Nanobody edits against an Actinomycetota cold-shock protein

The target is a cold-shock protein from Actinomycetota, possibly a single domain of it. The binder is a 120-residue nanobody, numbered sequentially along its chain rather than by an antibody scheme.

Target sequence: MQGVMKSYDPGSGDGVLVDEVNFNDIDLADNALEGSIFRMLRPGQRVQYTLDDEGHATTLRLGSEVDMSTPDL

Starting nanobody: QVQLQESGGGLVQAGGSLRLSCAASGSISSLNKIDWDRQAPGKQRELVATILSDGTIRYADSVKGRFTISRDNAKNTVYLQMNSLKPEDTAVYYCNALQRLGEYDYEFYWGQGTQVTVSS

Structure prediction before any mutation:
Amino acid sequence: MQGVMKSYDPGSGDGVLVDEVNFNDIDLADNALEGSIFRMLRPGQRVQYTLDDEGHATTLRLGSEVDMSTPDL
Amino acid sequence: QVQLQESGGGLVQAGGSLRLSCAASGSISSLNKIDWDRQAPGKQRELVATILSDGTIRYADSVKGRFTISRDNAKNTVYLQMNSLKPEDTAVYYCNALQRLGEYDYEFYWGQGTQVTVSS
Repeated sequence: MQGVMKSYDPGSGDGVLVDEVNFNDIDLADNALEGSIFRMLRPGQRVQYTLDDEGHATTLRLGSEVDMSTPDL
Repeated sequence: QVQLQESGGGLVQAGGSLRLSCAASGSISSLNKIDWDRQAPGKQRELVATILSDGTIRYADSVKGRFTISRDNAKNTVYLQMNSLKPEDTAVYYCNALQRLGEYDYEFYWGQGTQVTVSS
């Protein structure tokens, strides 16, 4: 799934992203950045994610910022 | 580039009403999503109300039936009408907007916030 970061607090690890399909706000799970390359997240940062059983975003990965208009890249 | 400025906050007694305004420096018709969020001291920021460019409106359960989001395109302003206010509505209220510039290219705009204080 693809989304864009709305907010992130590096002190608490709390954050919210907006899904690209319906523009729903989705809270980050506690383990959202585990195993990722992210040290911090800024508003507007594109991410890939999965939903956990509680509907929170986890397994965040870098989203494309430019050439993602082509589906198979 | 869009700038957002909130106004209309203040002190009000429980059961009272306030109307918040979010004035945009550019056209609000180009914004895909316009939100009101709030943050009380020591708490996480909470989504309160959303209006999408297609006319979809959403509310947090805690404010449904009491708050109404609306927009006036001629004035480039979004409103939050808050009725039947409760002490737990006390917070700084922020407007923010999401603009899609391309399939994968998004921009967020944030206001500075306006304080709402509801006394018992």

The site covers target strand residues V4 to S7, D14, V18, D19, F23 to D25, G44 and R46, plus loop residues E20, N22 and P43. It mixes hydrophobic side chains with charged ones. At the start, binder D35 and D37 form salt bridges with target K6, binder N32 and L52 lie against target F23, and CDR3 covers target V4, V18 and R46. All structures and outcomes here come from computation, not experiment. Each step is compared with the current lead, initially the starting nanobody.

Step 1 is K33->Y/Y104->R/Y106->E. Binder K33, in CDR1, forms a salt bridge with target D25 and rests on V18 and F23, close to the like-charged K6. In CDR3, Y104 lies against target R46, and Y106 against V4 and R46. The variant ranks far worse, and no reliable pose emerges. Losing the salt bridge is a plausible cause, as is placing an arginine near target R46.

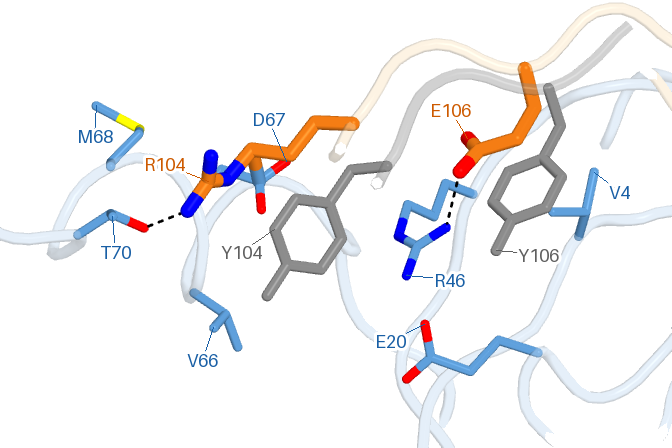
Y104->R/Y106->E near target V4, E20 and R46, with old side chains gray, new ones orange and target residues blue. In every panel, a dashed line is a polar contact in that particular model; the text counts only contacts that most of the models share.

Step 2, L101->I/E103->D, changes CDR3 residues that have no lasting contact with the target. Predicted binding is essentially unchanged, and the lead stays. Neither new residue reaches the target, which may explain the indifference, although binder L98 slips off target V4.

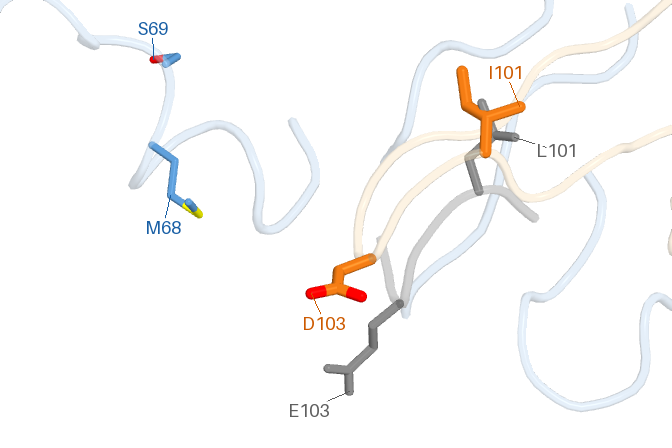
L101->I/E103->D with target M68 and S69.

Step 3 is R58->K/Y104->S/F108->P. R58, in CDR2, hydrogen bonds to target N24 and the backbone of N22 and F23. Y104 touches target R46, and F108, in CDR3, covers target V4, M5, K6 and V18. The edits are predicted to weaken binding. K58 keeps only the N24 bond, S104 makes a backbone hydrogen bond with R46, and P108 sits against P43 and G44. Binder L98 picks up target V18, but this probably cannot replace the aromatic ring and arginine's broader hydrogen bonding.

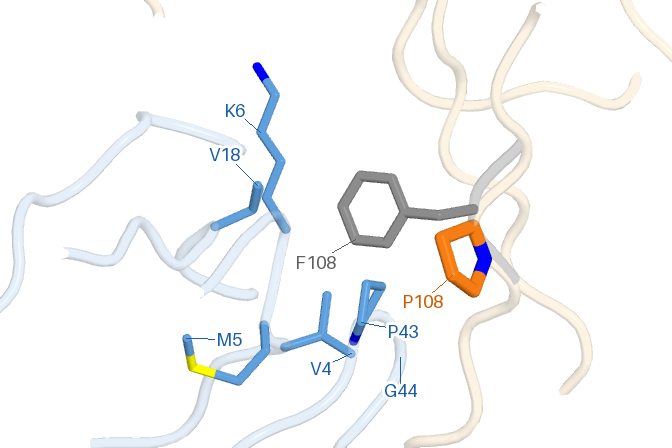
F108->P with target V4, M5, K6, V18, P43 and G44.

Step 4 tries K33->L/N96->Q/Y104->Q. K33 pairs with target D25, N96 in CDR3 only grazes target K6, and Y104 rests on target R46. The combination is computed to be strongly unfavorable, with no dependable placement of the binder. Leucine can offer a hydrophobic surface like lysine's stem, but it has no charge for D25, which may matter more.

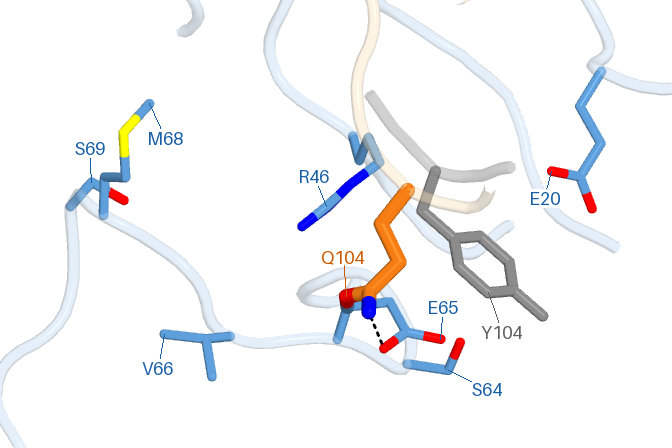
Y104->Q near target E20, R46, S64 and E65.

Step 5, K33->A/Y104->H, replaces the residues facing target D25 and R46, respectively. It ranks far below the lead, and the binding geometry is unresolved. Alanine gives up both the charge and the reach toward target V18 and F23, though a contribution from the histidine cannot be excluded.

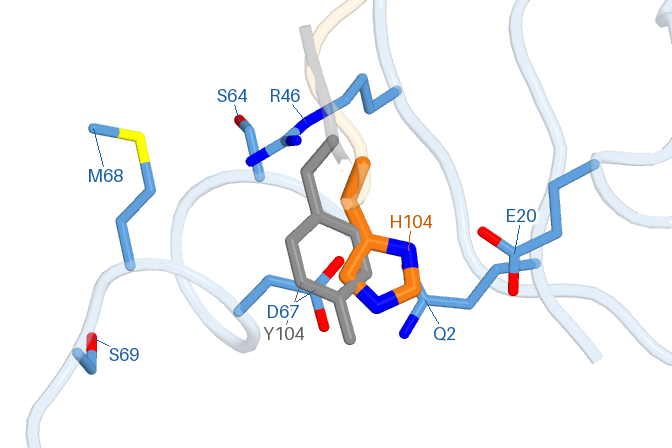
Y104->H near target Q2, E20 and R46.

Step 6 is K33->L/R58->N/N96->E, affecting the salt bridge to target D25, the hydrogen bonds to target N22 through N24, and the light touch on target K6. Predicted binding is sharply reduced, and the model settles on no clear complex. Removing positive charges and adding a negative one may be costly when binder D35 and D37 already sit near the acidic target D25.

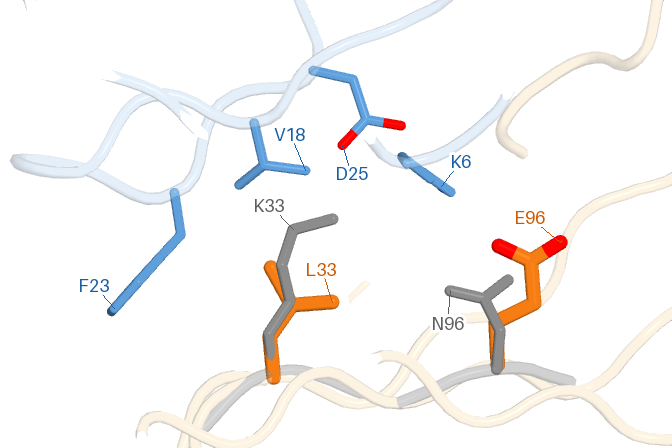
K33->L/N96->E, laid onto the earlier design's pose, with target K6, V18, F23 and D25.

Step 7 combines K33->N/I34->L/Y106->F. K33 contacts target V18, F23 and D25, its neighbor I34 has no steady partner, and Y106 contacts target V4 and R46. The set is predicted to destabilize the complex greatly and leaves the pose uncertain. The other edits are conservative, so suspicion falls on asparagine, which is polar but short and uncharged.

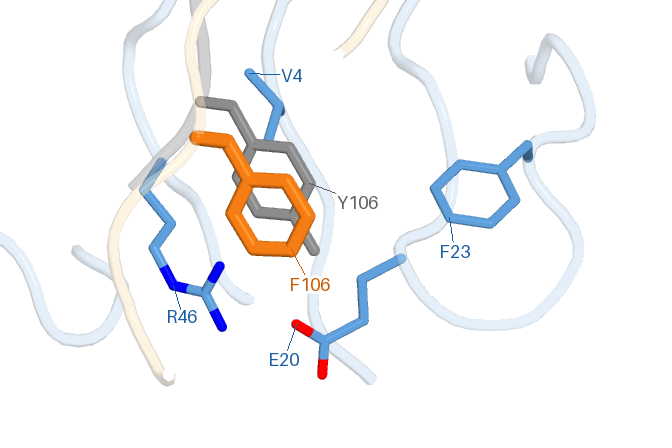
Y106->F with target V4, E20, F23 and R46.

Step 8 is E103->Q/Y104->Q. E103 is clear of the target, while Y104 lies on target R46. The variant ranks about level with the lead and is not adopted. Q103 brushes R46, and Q104 packs against R46 and target E65, hydrogen bonding to the latter's backbone. Position 104 apparently does not need a ring, which suggests that the loss in step 4 came from K33->L or N96->Q.

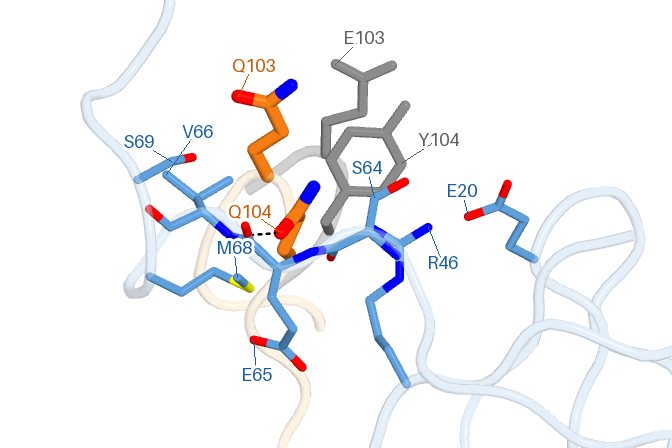
E103->Q/Y104->Q with target E20, R46, S64 and E65.

Step 9 is Y106->P/F108->Y. Y106 rests on target V4 and R46, and F108 on target V4, M5, K6 and V18. The pair is predicted to strengthen binding and becomes the current lead. P106 keeps the contacts of the old tyrosine, and Y108 lies against K6, V18 and P43. Binder Y104 eases off target R46, while framework W110 gains a hydrogen bond to the target K6 backbone and packing on P43. Proline may stiffen the loop, and the shifted ring may let W110 settle closer, but the two effects cannot be separated.

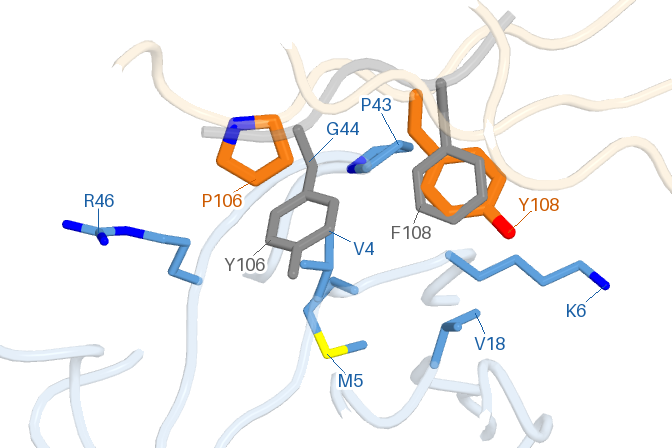
Y106->P/F108->Y with target V4, M5, K6, V18, P43, G44 and R46.

Step 10 applies L101->I/E103->D to this new lead, in which both positions still lack steady target contacts. The ranking hardly moves, so the edits are dropped. I101 and D103 also stay off the target, consistent with a neutral change in an exposed stretch of loop.

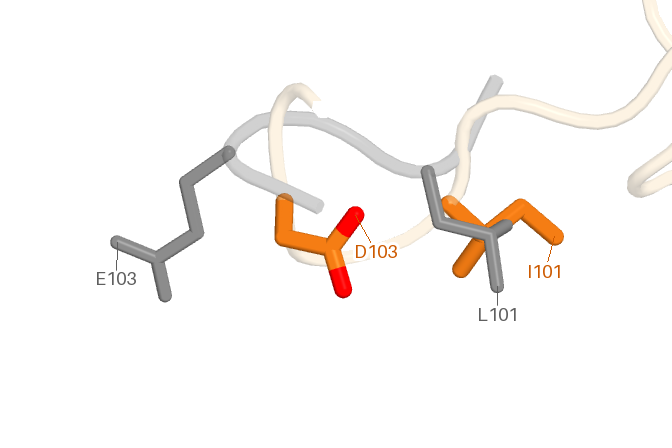
L101->I/E103->D, with no target residue near enough to draw.

Step 11 is L31->F/Q99->R/L101->I, the first in CDR1 and the others in CDR3. None of the old residues holds a contact with the target. Predicted binding is improved, and all three edits carry forward into the current lead. F31 and R99 remain off the target, but I101 now packs against target E20 and F23 and makes a backbone hydrogen bond with R46. Binder L98 trades target F23 for V18. Since isoleucine made no such contacts in steps 2 and 10, F31 or R99 may reshape the loop so that it can.

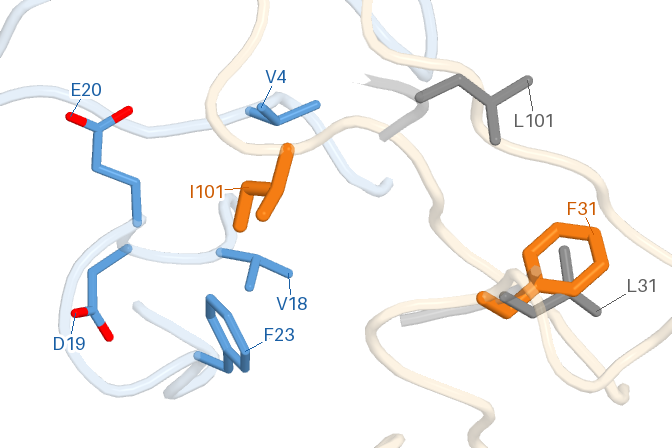
L31->F/L101->I, with the old binder laid onto the new pose, near target V4, V18, D19, E20 and F23.

Step 12 is L52->M/L98->I/I101->L. L52 touches target F23, L98 covers target V4 and V18, and I101 meets target E20, F23 and R46. The variant ranks much worse and yields no trustworthy pose. All three replacements are hydrophobic and similar in size to the originals, so shape and branching seem to matter on this patch.

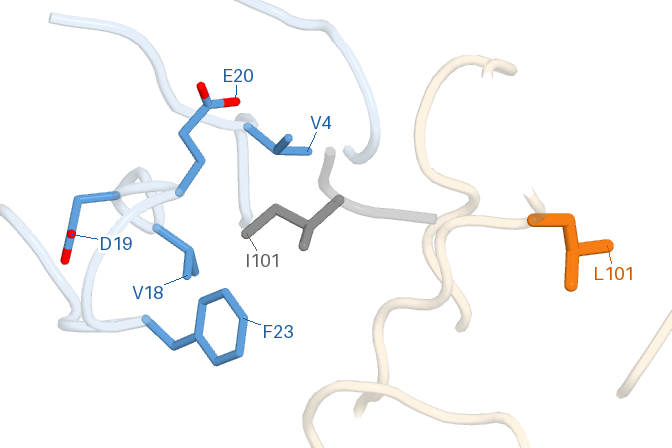
I101->L, laid onto the earlier design's pose, with target V4, V18, D19, E20 and F23.

Step 13 tries N96->K/G102->S/Y104->F. The old residues only skim the target, N96 at K6, G102 at E20 and R46, and Y104 at R46. The result is computed to be highly unfavorable, with the binder's position undetermined. Such light contacts do not explain the loss. The new lysine may repel target K6, or serine may disturb a turn that relies on glycine.

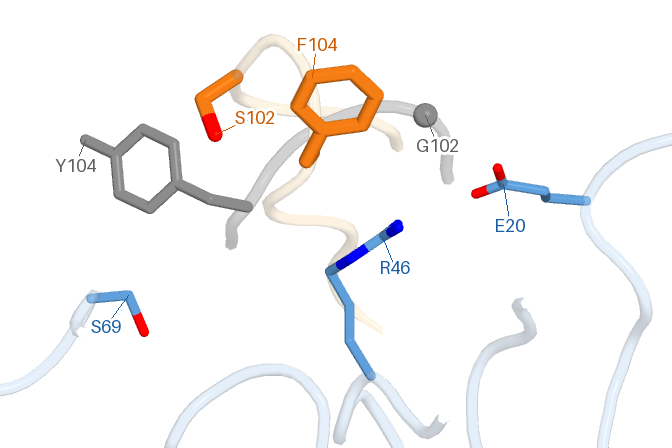
G102->S/Y104->F, laid onto the earlier design's pose, with target E20, R46 and S69.

Step 14 is L52->F/Y108->R. L52 leans on target F23, and Y108 in the current lead spans target M5, K6, V18 and P43. Predicted binding falls steeply, and no convincing complex forms. Arginine would put a positive charge beside K6 in place of a flat ring, and the larger F52 could crowd F23.

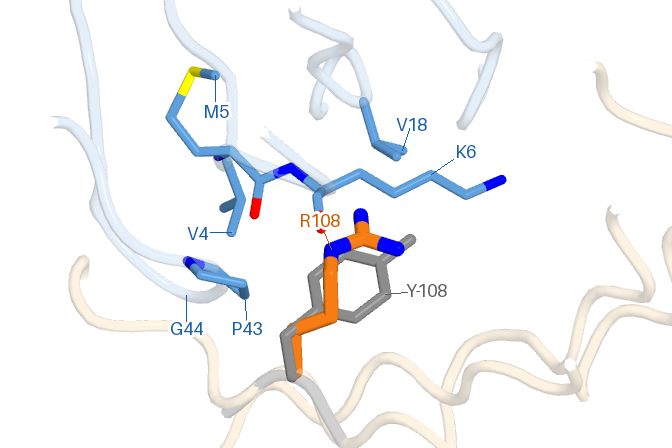
Y108->R, laid onto the earlier design's pose, with target V4, M5, K6, V18, P43 and G44.

Step 15, L98->F/Y108->F, alters the leucine on target V4 and V18 and the tyrosine on target M5, K6, V18 and P43. It ranks far worse than the lead. F98 contacts V4 and F23, and F108 returns to V4, M5, K6 and V18. Binder R100 gains a salt bridge with target E20, but I101 loses its packing on E20 and F23, and W110 its bond to the K6 backbone. The bulkier F98 may displace I101, while the W110 bond seems to accompany tyrosine at 108.

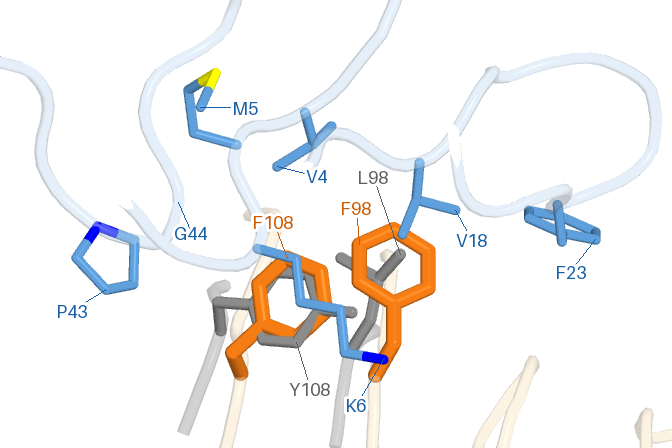
L98->F/Y108->F with target V4, M5, K6, V18, F23 and P43.

Step 16 is I101->L/P106->Y/Y108->F, restoring the starting residues at these positions. In the lead, I101 touches target E20, F23 and R46, P106 touches V4 and R46, and Y108 touches M5, K6, V18 and P43. The reversal is predicted to weaken binding greatly. L101 leaves the target, Y106 makes only glancing contacts, and F108 resumes its original ones. Binder L98 shifts from target V18 to F23, L52 comes off F23, and W110 again loses its hydrogen bond. F31 and R99 evidently cannot sustain the predicted gain by themselves.

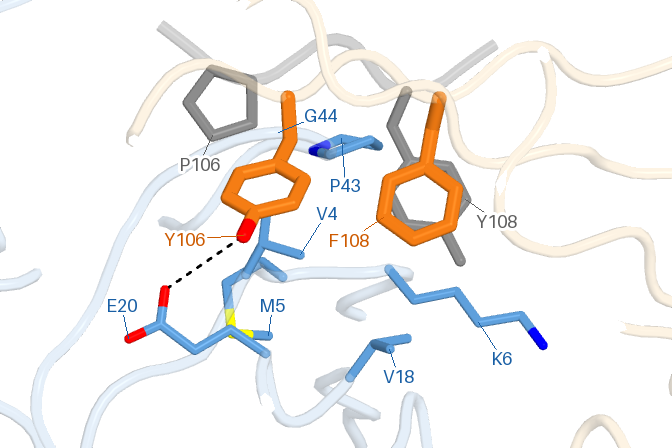
P106->Y/Y108->F with target V4, M5, K6, V18, E20, P43 and G44.

Step 17 pairs K33->Y/Y108->W, replacing the salt-bridge partner of target D25 and the ring lying across target K6, V18 and P43. The pair is predicted to destabilize the complex severely, and its pose is unreliable. Tryptophan may be too large, but every variant lacking K33 has fared similarly, so this says little about W108 itself.

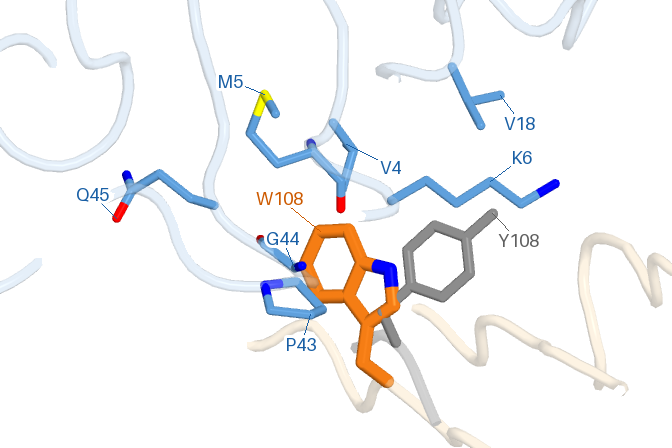
Y108->W, laid onto the earlier design's pose, with target V4, M5, K6, V18, P43 and Q45.

Step 18 is R58->Y/L98->M. R58 hydrogen bonds along target N22 through N24, and L98 sits on target V4 and V18. Predicted binding is greatly reduced. M98 keeps the leucine's partners, whereas Y58 has no lasting contact. Binder I101 gains target V18, and Y108 loses M5 and V18. The missing arginine bonds are a likely cause, though methionine may also disturb the neighboring packing.

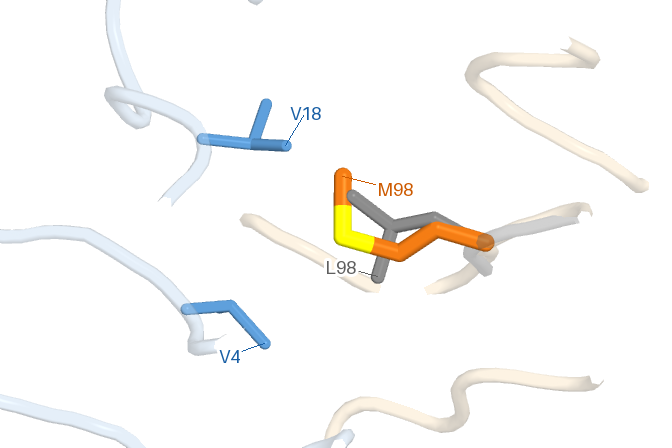
L98->M with target V4 and V18.

Step 19 is Y104->L/Y108->R. Y104 just brushes target R46, while Y108 packs on target M5, K6, V18 and P43. The variant ranks far worse, without a credible pose. Position 104 tolerated change in step 8, and step 14 also carried R108, so arginine beside target K6 is the likelier culprit.

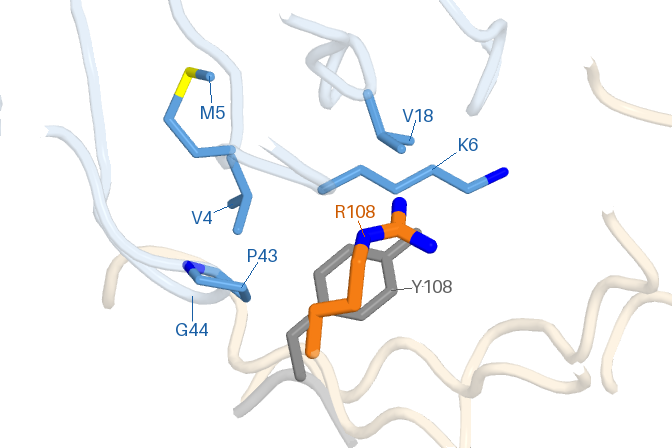
Y108->R, laid onto the earlier design's pose, near target V4, M5, K6, V18 and P43.

The best design overall is the lead from step 11, carrying L31->F/Q99->R/L101->I/Y106->P/F108->Y. It ranks far better than the start, and its predicted interface is moderately confident.

Final nanobody: QVQLQESGGGLVQAGGSLRLSCAASGSISSFNKIDWDRQAPGKQRELVATILSDGTIRYADSVKGRFTISRDNAKNTVYLQMNSLKPEDTAVYYCNALRRIGEYDPEYYWGQGTQVTVSS

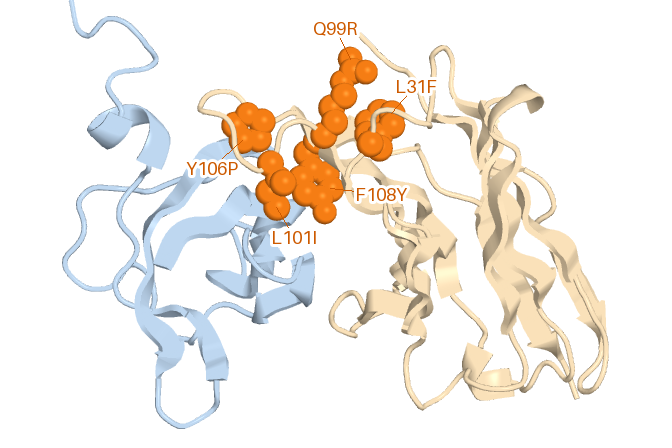
The whole final complex, with the target pale blue, the binder pale orange and side chains that differ from the start as orange spheres.

The predictions favor a binder that covers the target's hydrophobic V4, V18 and F23 and satisfies the polar groups around them. On the polar side, that means a long, positive lysine at 33 for target D25, acids at 35 and 37 for target K6, and arginine at 58 for target N22 through N24. The packing comes from leucines at 52 and 98, isoleucine at 101 in the company of F31 and R99, and a compact proline at 106 against target V4 and R46. Tyrosine at 108 lies across target K6, V18 and P43, with W110 bonding to the K6 backbone beside it. Binder positions 103 and 104 appear more forgiving.

The predictions disfavor removing K33 or R58, placing positive charge next to target K6 at 96 or 108, giving up the ring at 108, and changing the shape of the hydrophobic residues at 52, 98 and 101. Because every edit was tried in combination, these preferences are inferences from recurring patterns.